# An antibody Fv against an ArsR-type helix-turn-helix protein

The starting design was an antibody Fv set against an HTH arsR-type domain-containing protein, with its heavy-chain loops along a helix and its light chain on a neighbouring acidic patch. Every structure and outcome described here was computed, and none comes from a binding experiment.

Target sequence: MNMVFKALSDPTRREILRLLRERDMTAGEIAARFNLAKPTLSGHFAVLREADLIQSDKLGTTITYRLNLSVLEEAMCLFLDHFGLALEPRPRKAKPKDAQS

Starting design: VH: EVKLVESGGGLGQPGGSLRLSCATSGFPFVILAINWARQPPGKALEWLGFIRSELEGETTEYSASVKGRFTISRDNSQGILYLQMNTLRAEDSATYYCARLLPLGSAYWGQGTSVTVSS VL: DVLMTQTPLSLPVSLGDQASISCRFSQSLVRSGGNTYLEWYLQKSGQSPKLLIYKVSNRASGVPDRFSGSGSGTDFTLKISRVEAEDLGVYYCFQQTRPPYTFGGGTKLEIK

Computed backbone of the complex, before any changes:
């Protein structure tokens, strides 16, 4: 849990995760979205990978990253547990198809 | 408080069916994978399968021992997990548990529901 | 599928002894970032399993420091440095590194 929250504390790493939510991406595709030096970006990937928030597959010289969405979901649940916050559905929010107010 | 409560156990017939339910509360069920496991009397725990979160498409994974015979489903609006057990066999006699198994040190198990399949 | 062997099946001890339980896998259990989700449970008669160790070597909340986990790759060990009466029961290793998940066959820790 501590590694996950440390990984999420940086806005660049959060944006990397948002991009990977849309699709798997190569290191080059991700790099094209940021104005950062290669060593800096590689450092972000290492932190994300150590937290298990992403995984990498190497095919030849190409590294492709994929989001581990379950790790993010599990971390959020543990965070909420720590504060006793429940995300139970509360709703009488039925969108009445034939409501008359 | 996190709770998981199984129900629907009882006597089954070989070749028959039973459906178990797991009522959950106190945590965000919709964003988590939830597991089924069982334990025959006097024997080892056996993981049976899980169903992934809504955002992961609610896909399922099964142990080889039940694949093709058992089906896991979820009702996210009620926070209920289901186990549909078809083609029952005597070796399916066990206590059945639902469990929230988070890999970073949080595990919650229900108390279990007993299934007996007699010939 | 990953095969798992837990030994021994029965472990008779005297109170105060050190106990050691082994779990071995047919394949290395590691995700691409180096994480292994290998766990140890204790189940007492008539109870649901209780988590002792997660992620190889981390103690769950409230677990005494006489319990320790270690290992890597294919071989993992749970040690109890000084067995107490409350430690008696059946121990299971469990992996959730990759589906299908697997429990070990169990080790009954019992008094000689």
């Amino acid at each position: 849990m501590n590694m996950v929250f440390k990984a999420l504390s940086d806005p660049t790493r959060r944006e990397i995760l948002r991009l990977l939510r849309e699709r798997d991406m190569t290191a080059g595709e991700i790099a094209a979205r940021f104005n950062l030096a290669k060593p800096t970006l590689s450092g972000h990937f290492a932190v994300l990978r150590e937290a298990d928030l992403i995984q990498s597959d190497k095919l030849g010289t190409t590294i492709t990253y994929r989001l581990n969405l379950s790790v993010l979901e599990e971390a959020m649940c543990l965070f909420l547990d720590h504060f006793g916050l429940a995300l139970e559905p509360r709703p009488r929010k039925a969108k009445p198809k034939d409501a008359q107010s | 408080e996190v709770k998981l409560v199984e129900s629907g156990g009882g006597l089954g017939q070989p070749g028959g069916s039973l459906r178990l339910s797991c009522a959950t509360s106190g945590f965000p069920f919709v964003i988590l994978a939830i597991n089924w496991a069982r334990q025959p009397p006097g024997k080892a725990l056996e993981w049976l399968g899980f169903i992934r979160s809504e955002l992961e498409g609610e896909t399922t994974e099964y142990s080889a021992s039940v694949k093709g015979r058992f089906t896991i489903s979820r009702d996210n609006s009620q926070g209920i997990l289901y186990l549909q057990m078809n083609t029952l066999r005597a070796e399916d006699s066990a206590t059945y548990y639902c469990a929230r198994l988070l890999p970073l040190g949080s595990a919650y198990w229900g108390q279990g529901t007993s299934v007996t399949v007699s010939s | 599928d990953v095969l798992m062997t837990q030994t021994p099946l029965s472990l008779p001890v005297s109170l105060g002894d050190q106990a050691s339980i082994s779990c071995r896998f047919s394949q290395s259990l590691v995700r691409s970032g180096g994480n292994t989700y290998l766990e140890w449970y204790l189940q007492k008669s008539g109870q649901s399993p209780k988590l002792l160790i997660y992620k190889v070597s981390n103690r769950a909340s409230g677990v005494p420091d006489r319990f320790s986990g270690s290992g890597s790759g294919t071989d993992f060990t749970l040690k109890i440095s000084r067995v107490e009466a409350e430690d008696l029961g059946v121990y299971y290793c469990f992996q959730q590194t990759r589906p299908p998940y697997t429990f070990g066959g169990g080790t009954k820790l019992e008094i000689k």

Numbering is sequential along each chain. Antibody residues are marked heavy or light, and unmarked residues belong to the target.

The helix offered the acidic Glu73, Glu74 and Asp81 beside the hydrophobic Cys77 and Leu78. Heavy Leu102 lay across Glu74, Cys77 and Leu78, while heavy Ser53 hydrogen-bonded to Glu73 and heavy Arg100 formed a salt bridge with Asp81. Light Arg31 and light Tyr37 shared Asp52.

## CDR-H3 and the Asp52 patch

The first mutant combined heavy P28L, P103R and L104F, and predicted affinity rose. Where heavy Pro103 had only rested against Glu74, arginine made a salt bridge and a backbone hydrogen bond to it, and also bonded to Ser70. Heavy Phe104 covered Val71, Glu74 and Leu78, whereas leucine had met Met1 and Leu78. Heavy Leu28 kept Leu87 but left Cys77. Charge pairing plausibly helped, and all three replacements were carried forward as the current lead.

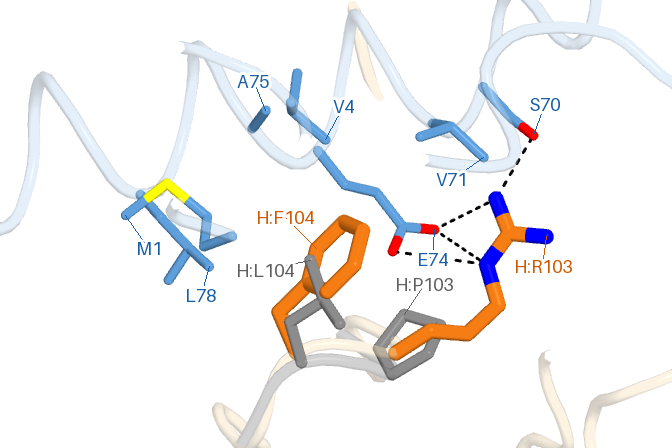
Heavy L104F and P103R near Ser70, Val71, Glu74 and Leu78, with old side chains gray, new ones orange and target residues blue. Each close-up shows one of several predicted models, with close polar atoms joined by dashes; the text goes by what most predictions agree on, which may be fewer bonds.

Heavy L28P and F104L with light N35H left predicted affinity about level. The restored proline regained Cys77, the leucine lay against Glu74, Ala75 and Leu78, and the histidine added a bond to the Arg49 backbone. Undoing two earlier replacements cost little, which suggests that heavy Arg103 mattered most, although the histidine could have compensated.

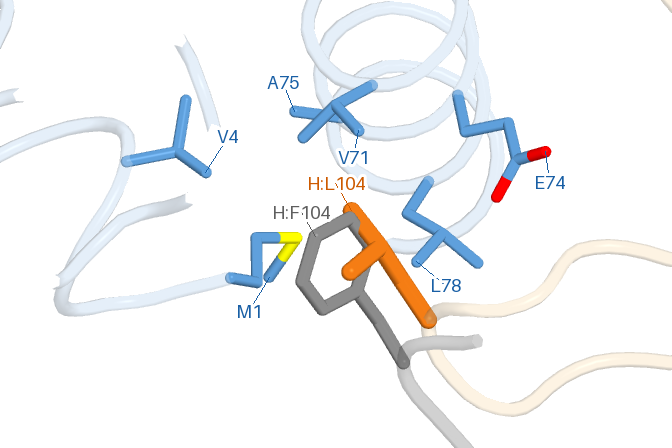
Heavy F104L beside Val71, Glu74, Ala75 and Leu78.

With heavy L55F, heavy L101Y and light R31Y, predicted affinity fell. The heavy positions behaved as before, one bonding to Arg21 through its backbone and the other grazing Glu74. Light Tyr31 leaned on Asp52 and Gln55 without arginine's salt bridge or hydrogen bond, the likeliest source of the loss.

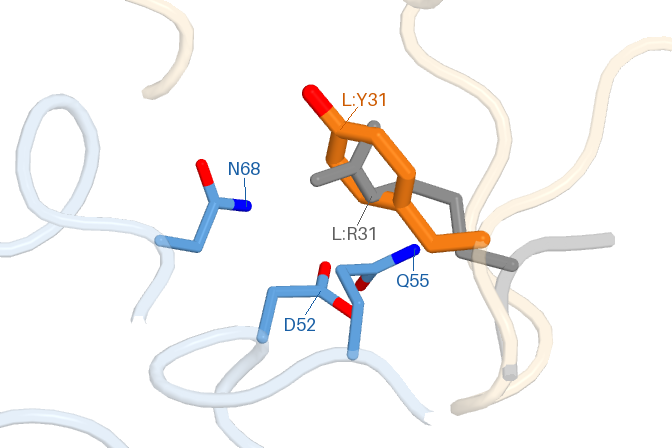
Light R31Y beside Asp52, Gln55 and Asn68.

Pairing heavy S106D with light R31T made little difference to predicted affinity, and the current lead stayed. Threonine gave up the salt bridge but hydrogen-bonded to Asp52, as light Asn35 now did too, so neutral donors may serve this carboxylate adequately. Heavy Asp106 met Leu78 more fully than serine had, but sat near the like-charged Asp81.

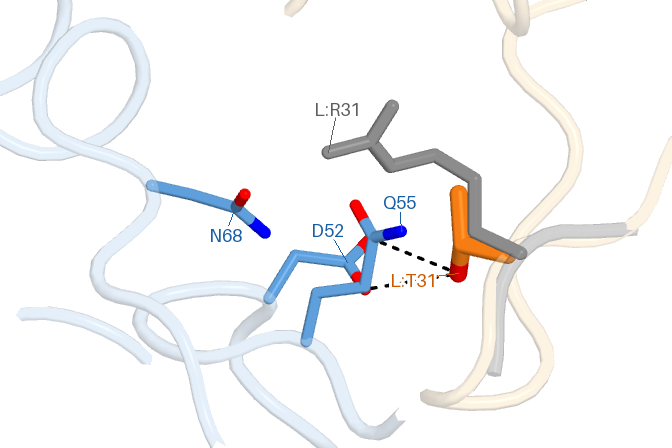
Light R31T beside Asp52, Gln55 and Asn68.

## The helix face from Glu73 to Asp81

Heavy L28G and L102K lowered predicted affinity. Glycine lost most of the contact with Leu87. Lysine reached Asp81 for a salt bridge but abandoned Cys77 and Leu78, and the new charge pair apparently could not repay the hydrophobic contact lost at the two sites.

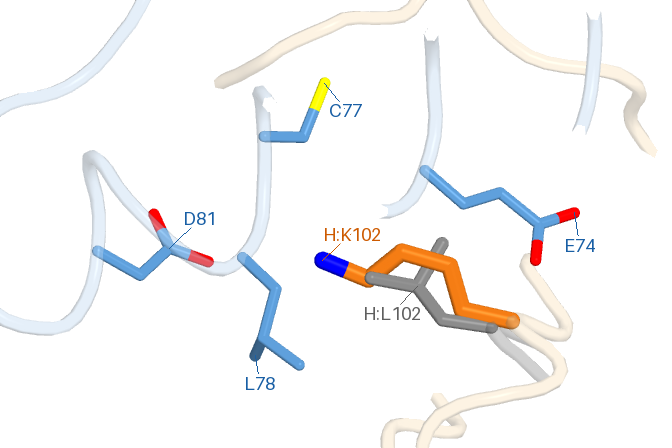
Heavy L102K among Glu74, Cys77, Leu78 and Asp81.

For heavy S53K with R100I, predicted affinity fell sharply. The original residues had bonded to Glu73 and Asp81, and isoleucine cannot form a salt bridge. The mutant could not be placed reliably on the target, so its contacts are unknown.

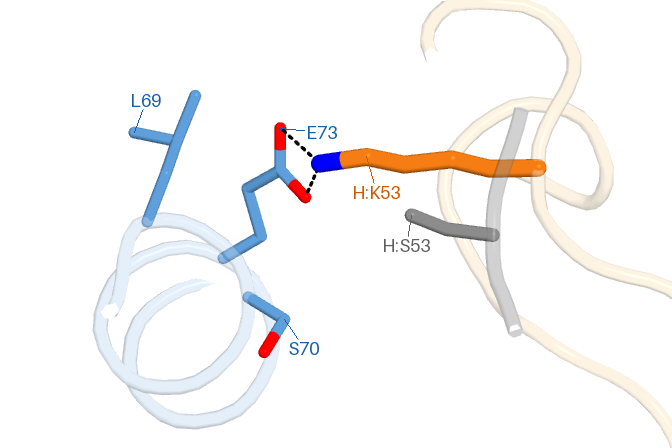
Heavy S53K with Leu69, Ser70 and Glu73.

A mutant carrying heavy F27L, heavy L102I and light Y37H showed a large fall in predicted affinity. Heavy Leu27 lost phenylalanine's backbone bond with Leu87, heavy Ile102 missed Cys77, and light His37 kept only the hydrogen bond to Asp52. The salt bridges to Asp81 and Asp52 also disappeared, suggesting that modest changes of shape had unsettled both chains.

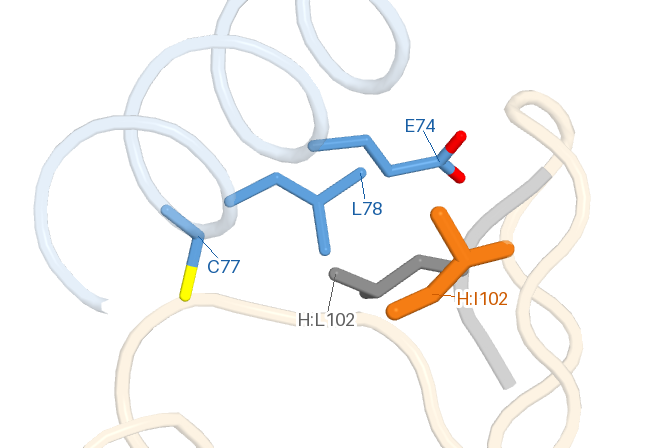
Heavy L102I against Glu74, Cys77 and Leu78.

Heavy F104M and S106L, together with light N35Y, sent predicted affinity steeply down. Methionine kept phenylalanine's partners and added Ala75, leucine settled against Leu78, and tyrosine retained the bond to the Glu50 backbone while covering Glu50 and Asp52. These contacts do not explain the fall.

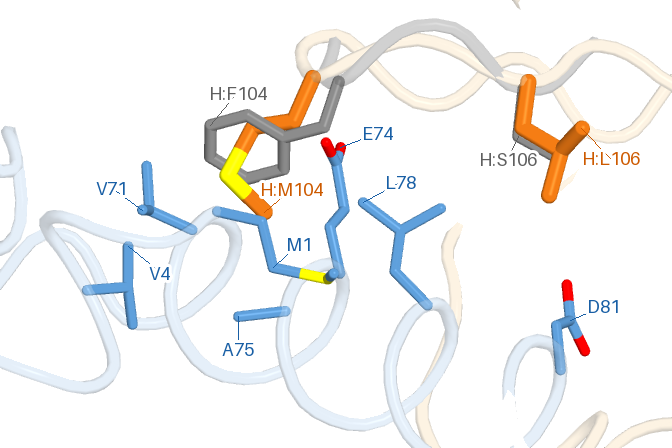
Heavy F104M and S106L near Val71, Glu74, Ala75 and Leu78.

## CDR-L1 and CDR-H1 at the edges

When heavy G26M accompanied light N35Y, predicted affinity dropped greatly. Methionine, like glycine, only skimmed the loop around Leu87. Tyrosine spread over Glu50, Ala51 and Asp52, while the heavy chain lost contacts with Leu87, Glu74 and Cys77. Both mutants containing this tyrosine fared badly, so its bulk may be unwelcome, though it was never tested alone.

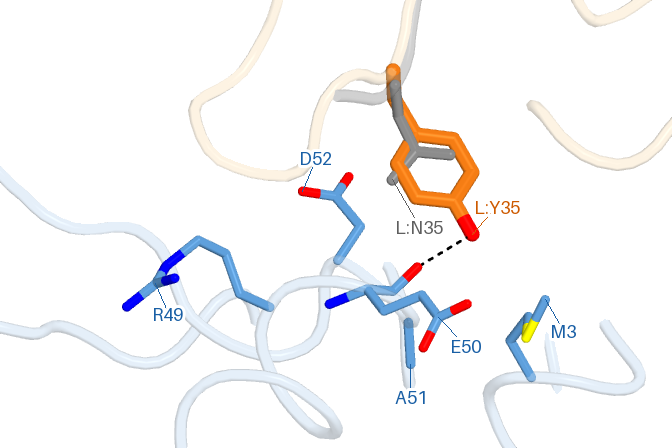
Light N35Y beside Arg49, Glu50, Ala51 and Asp52.

Light R31Y plus S32A brought a fall in predicted affinity. Tyrosine found no stable partner in place of arginine's Asp52 and Gln55, and alanine lost serine's bond to the Ser56 backbone. Light Asn35 also released Glu50, consistent with a loop that depended on polar anchors.

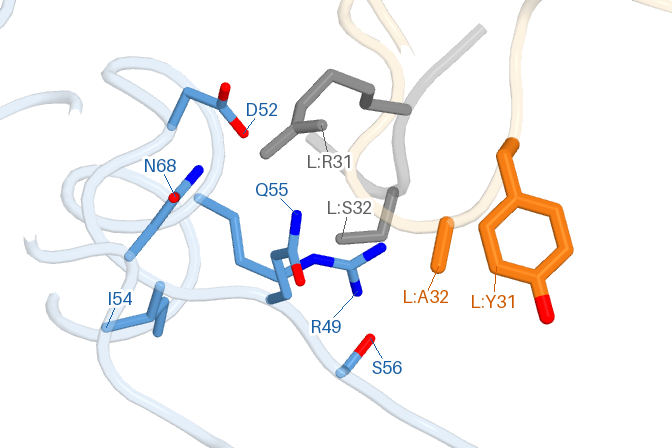
Light R31Y and S32A near Asp52, Gln55 and Ser56.

Combining heavy F27L, heavy L102K and light G33N cut predicted affinity severely. No trustworthy arrangement of the complex emerged to explain it. Light Gly33 had been marginal to the interface, while each heavy replacement had already appeared in a mutant that lost ground.

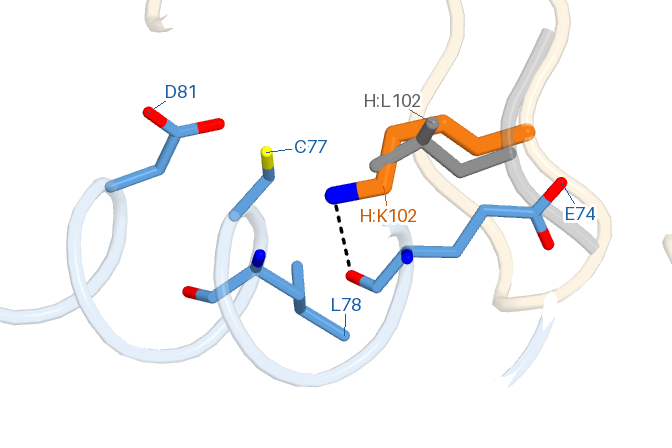
Heavy L102K with Glu74, Cys77, Leu78 and Asp81.

## Around Glu73, Glu74 and Cys77

After heavy L102W and S106L, predicted affinity was far lower. Tryptophan lay against Ser70, away from Cys77 and Leu78, and heavy Leu106 had no lasting contact. The salt bridges from heavy Arg103 and light Arg31 were both lost. The large ring probably did not fit leucine's place and shifted the antibody.

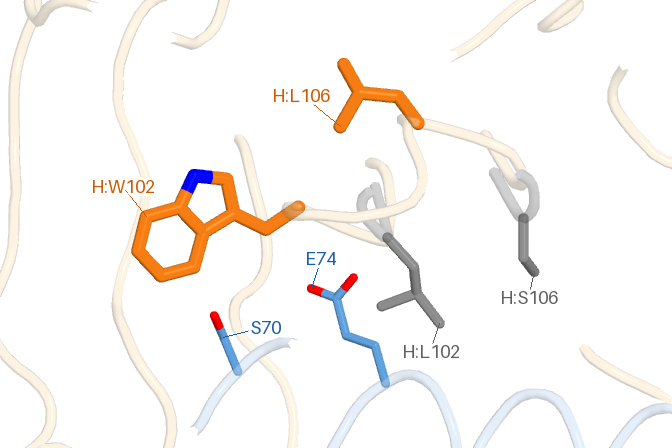
Heavy L102W and S106L with Ser70 and Glu74, the old binder laid onto the new pose.

Heavy I31V with S53R produced a steep fall in predicted affinity. Locally the changes looked attractive: valine touched Glu73, and arginine replaced serine's hydrogen bond with a salt bridge to it. However, heavy Glu56 left Leu69 and heavy Leu102 left Cys77. Taken with the earlier lysine mutant, this hints that heavy position 53 has little room for a long side chain.

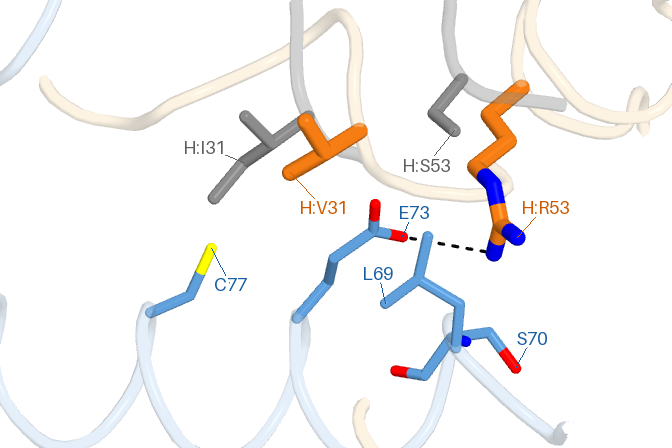
Heavy S53R and I31V near Leu69, Ser70, Glu73 and Cys77.

In the mutant with heavy L32H, heavy R103T and light N35H, predicted affinity fell a long way. Heavy His32 lost Glu74, threonine could only hydrogen-bond to that residue, and heavy Arg100 lost its salt bridge with Asp81. Light His35 gained bonds to the target backbone, but these seemingly could not offset the missing charge pairs.

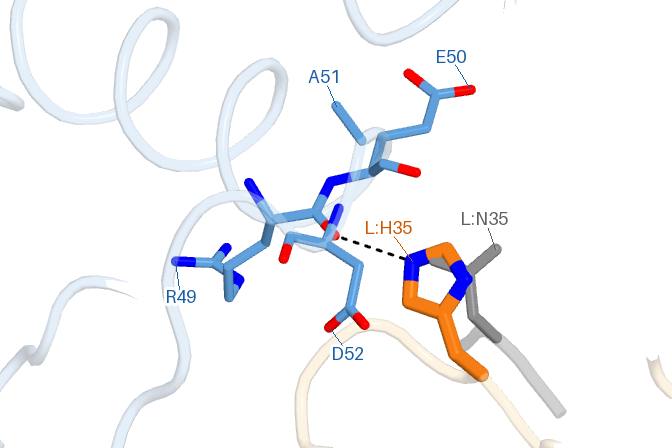
Light N35H beside Arg49, Glu50, Ala51 and Asp52.

Heavy L32I and L55Y raised predicted affinity, and this mutant became the current lead. Isoleucine added Glu73 to leucine's contacts with Glu74 and Cys77, while tyrosine kept the backbone bond to Arg21. Nearby, heavy Glu56 settled against Glu73, heavy Arg100 reached Cys77, and heavy Phe104 traded Leu78 for Ala75. A closer fit along the helix may explain the gain, though neither replacement can be credited alone.

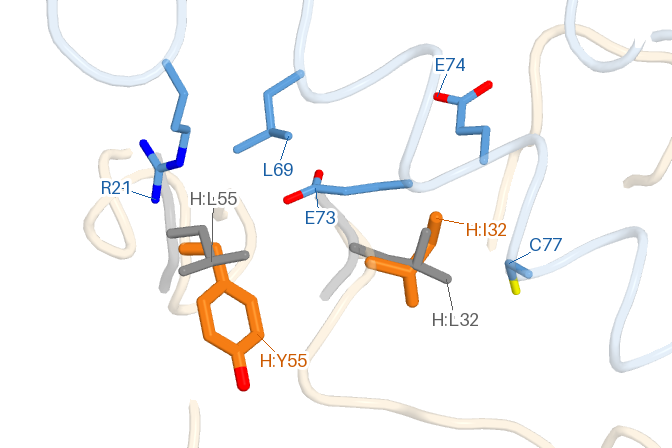
Heavy L32I and L55Y near Arg21, Glu73, Glu74 and Cys77.

With heavy F27N and light Y37D, predicted affinity went down. Asparagine bonded to the Leu85 backbone and touched Ala86, which phenylalanine had only brushed. Light Asp37 exchanged tyrosine's hydrogen bond and packing for a negative charge beside Asp52, making repulsion a likely cause.

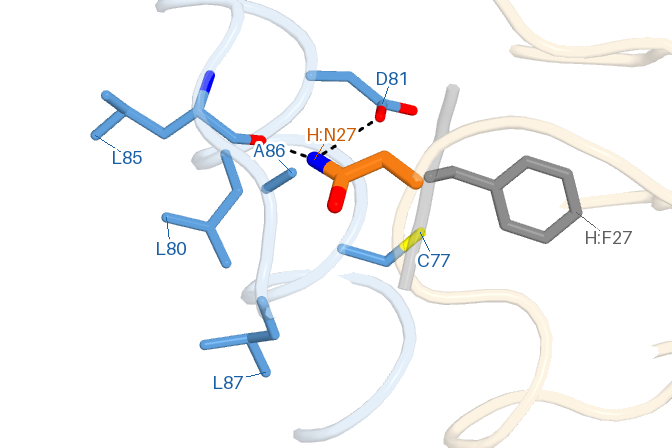
Heavy F27N near Asp81, Leu85, Ala86 and Leu87.

Heavy L28P, I32L and F104L held predicted affinity roughly steady and were not adopted. Proline touched Cys77 instead of Leu87, heavy Leu32 kept isoleucine's partners, and heavy Leu104 gave up Met1 and Val71 for Leu78 and a backbone bond to Glu74. This mutant differed from the start only by heavy P103R and L55Y, so that pair appeared sufficient for most of the gain.

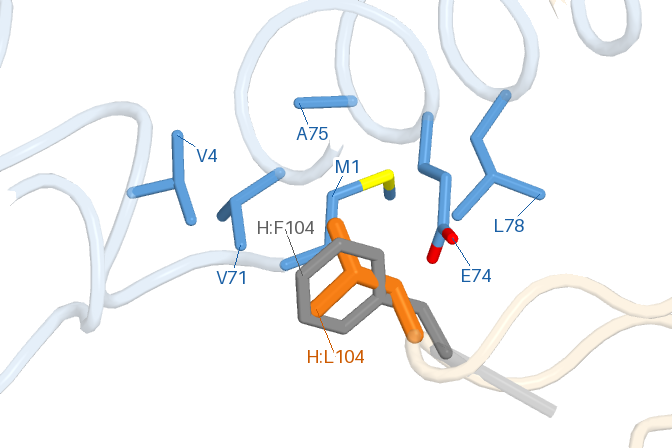
Heavy F104L beside Met1, Val71, Glu74, Ala75 and Leu78.

## The whole interface

The best design carried heavy P28L, L32I, L55Y, P103R and L104F. Its interface was confidently modelled, and its predicted affinity stood far above that of the start.

Final design: VH: EVKLVESGGGLGQPGGSLRLSCATSGFLFVIIAINWARQPPGKALEWLGFIRSEYEGETTEYSASVKGRFTISRDNSQGILYLQMNTLRAEDSATYYCARLLRFGSAYWGQGTSVTVSS VL: DVLMTQTPLSLPVSLGDQASISCRFSQSLVRSGGNTYLEWYLQKSGQSPKLLIYKVSNRASGVPDRFSGSGSGTDFTLKISRVEAEDLGVYYCFQQTRPPYTFGGGTKLEIK

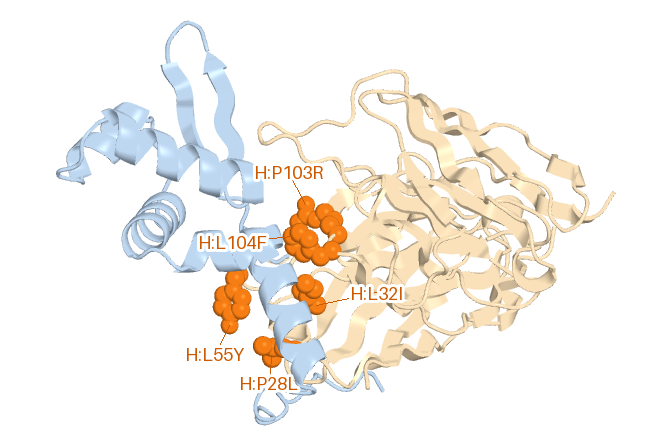
The final complex, with the target pale blue, the binder pale orange and side chains that differ from the start as orange spheres.

The predictions favor a binder that covers Cys77 and Leu78 with moderately sized hydrophobic side chains and pairs the surrounding acids. That means leucine at heavy 102, arginines at heavy 100 and 103 for Asp81 and Glu74, and a small hydrogen-bonding residue at heavy 53 for Glu73. Heavy 32 accepted leucine or isoleucine, heavy 28 proline or leucine, and heavy 104 leucine or phenylalanine. Tyrosine at heavy 55 accompanied a gain without an obvious new contact. Asp52 was best served by light Tyr37 with arginine or threonine at light 31.

Because replacements came in groups, the warnings are inferences. The predictions disfavor lysine, isoleucine or tryptophan at heavy 102, long basic residues at heavy 53, tyrosine at light 31 or 35, and an acid facing Asp52. They also disfavor gaining a salt bridge at the expense of the fit along the helix.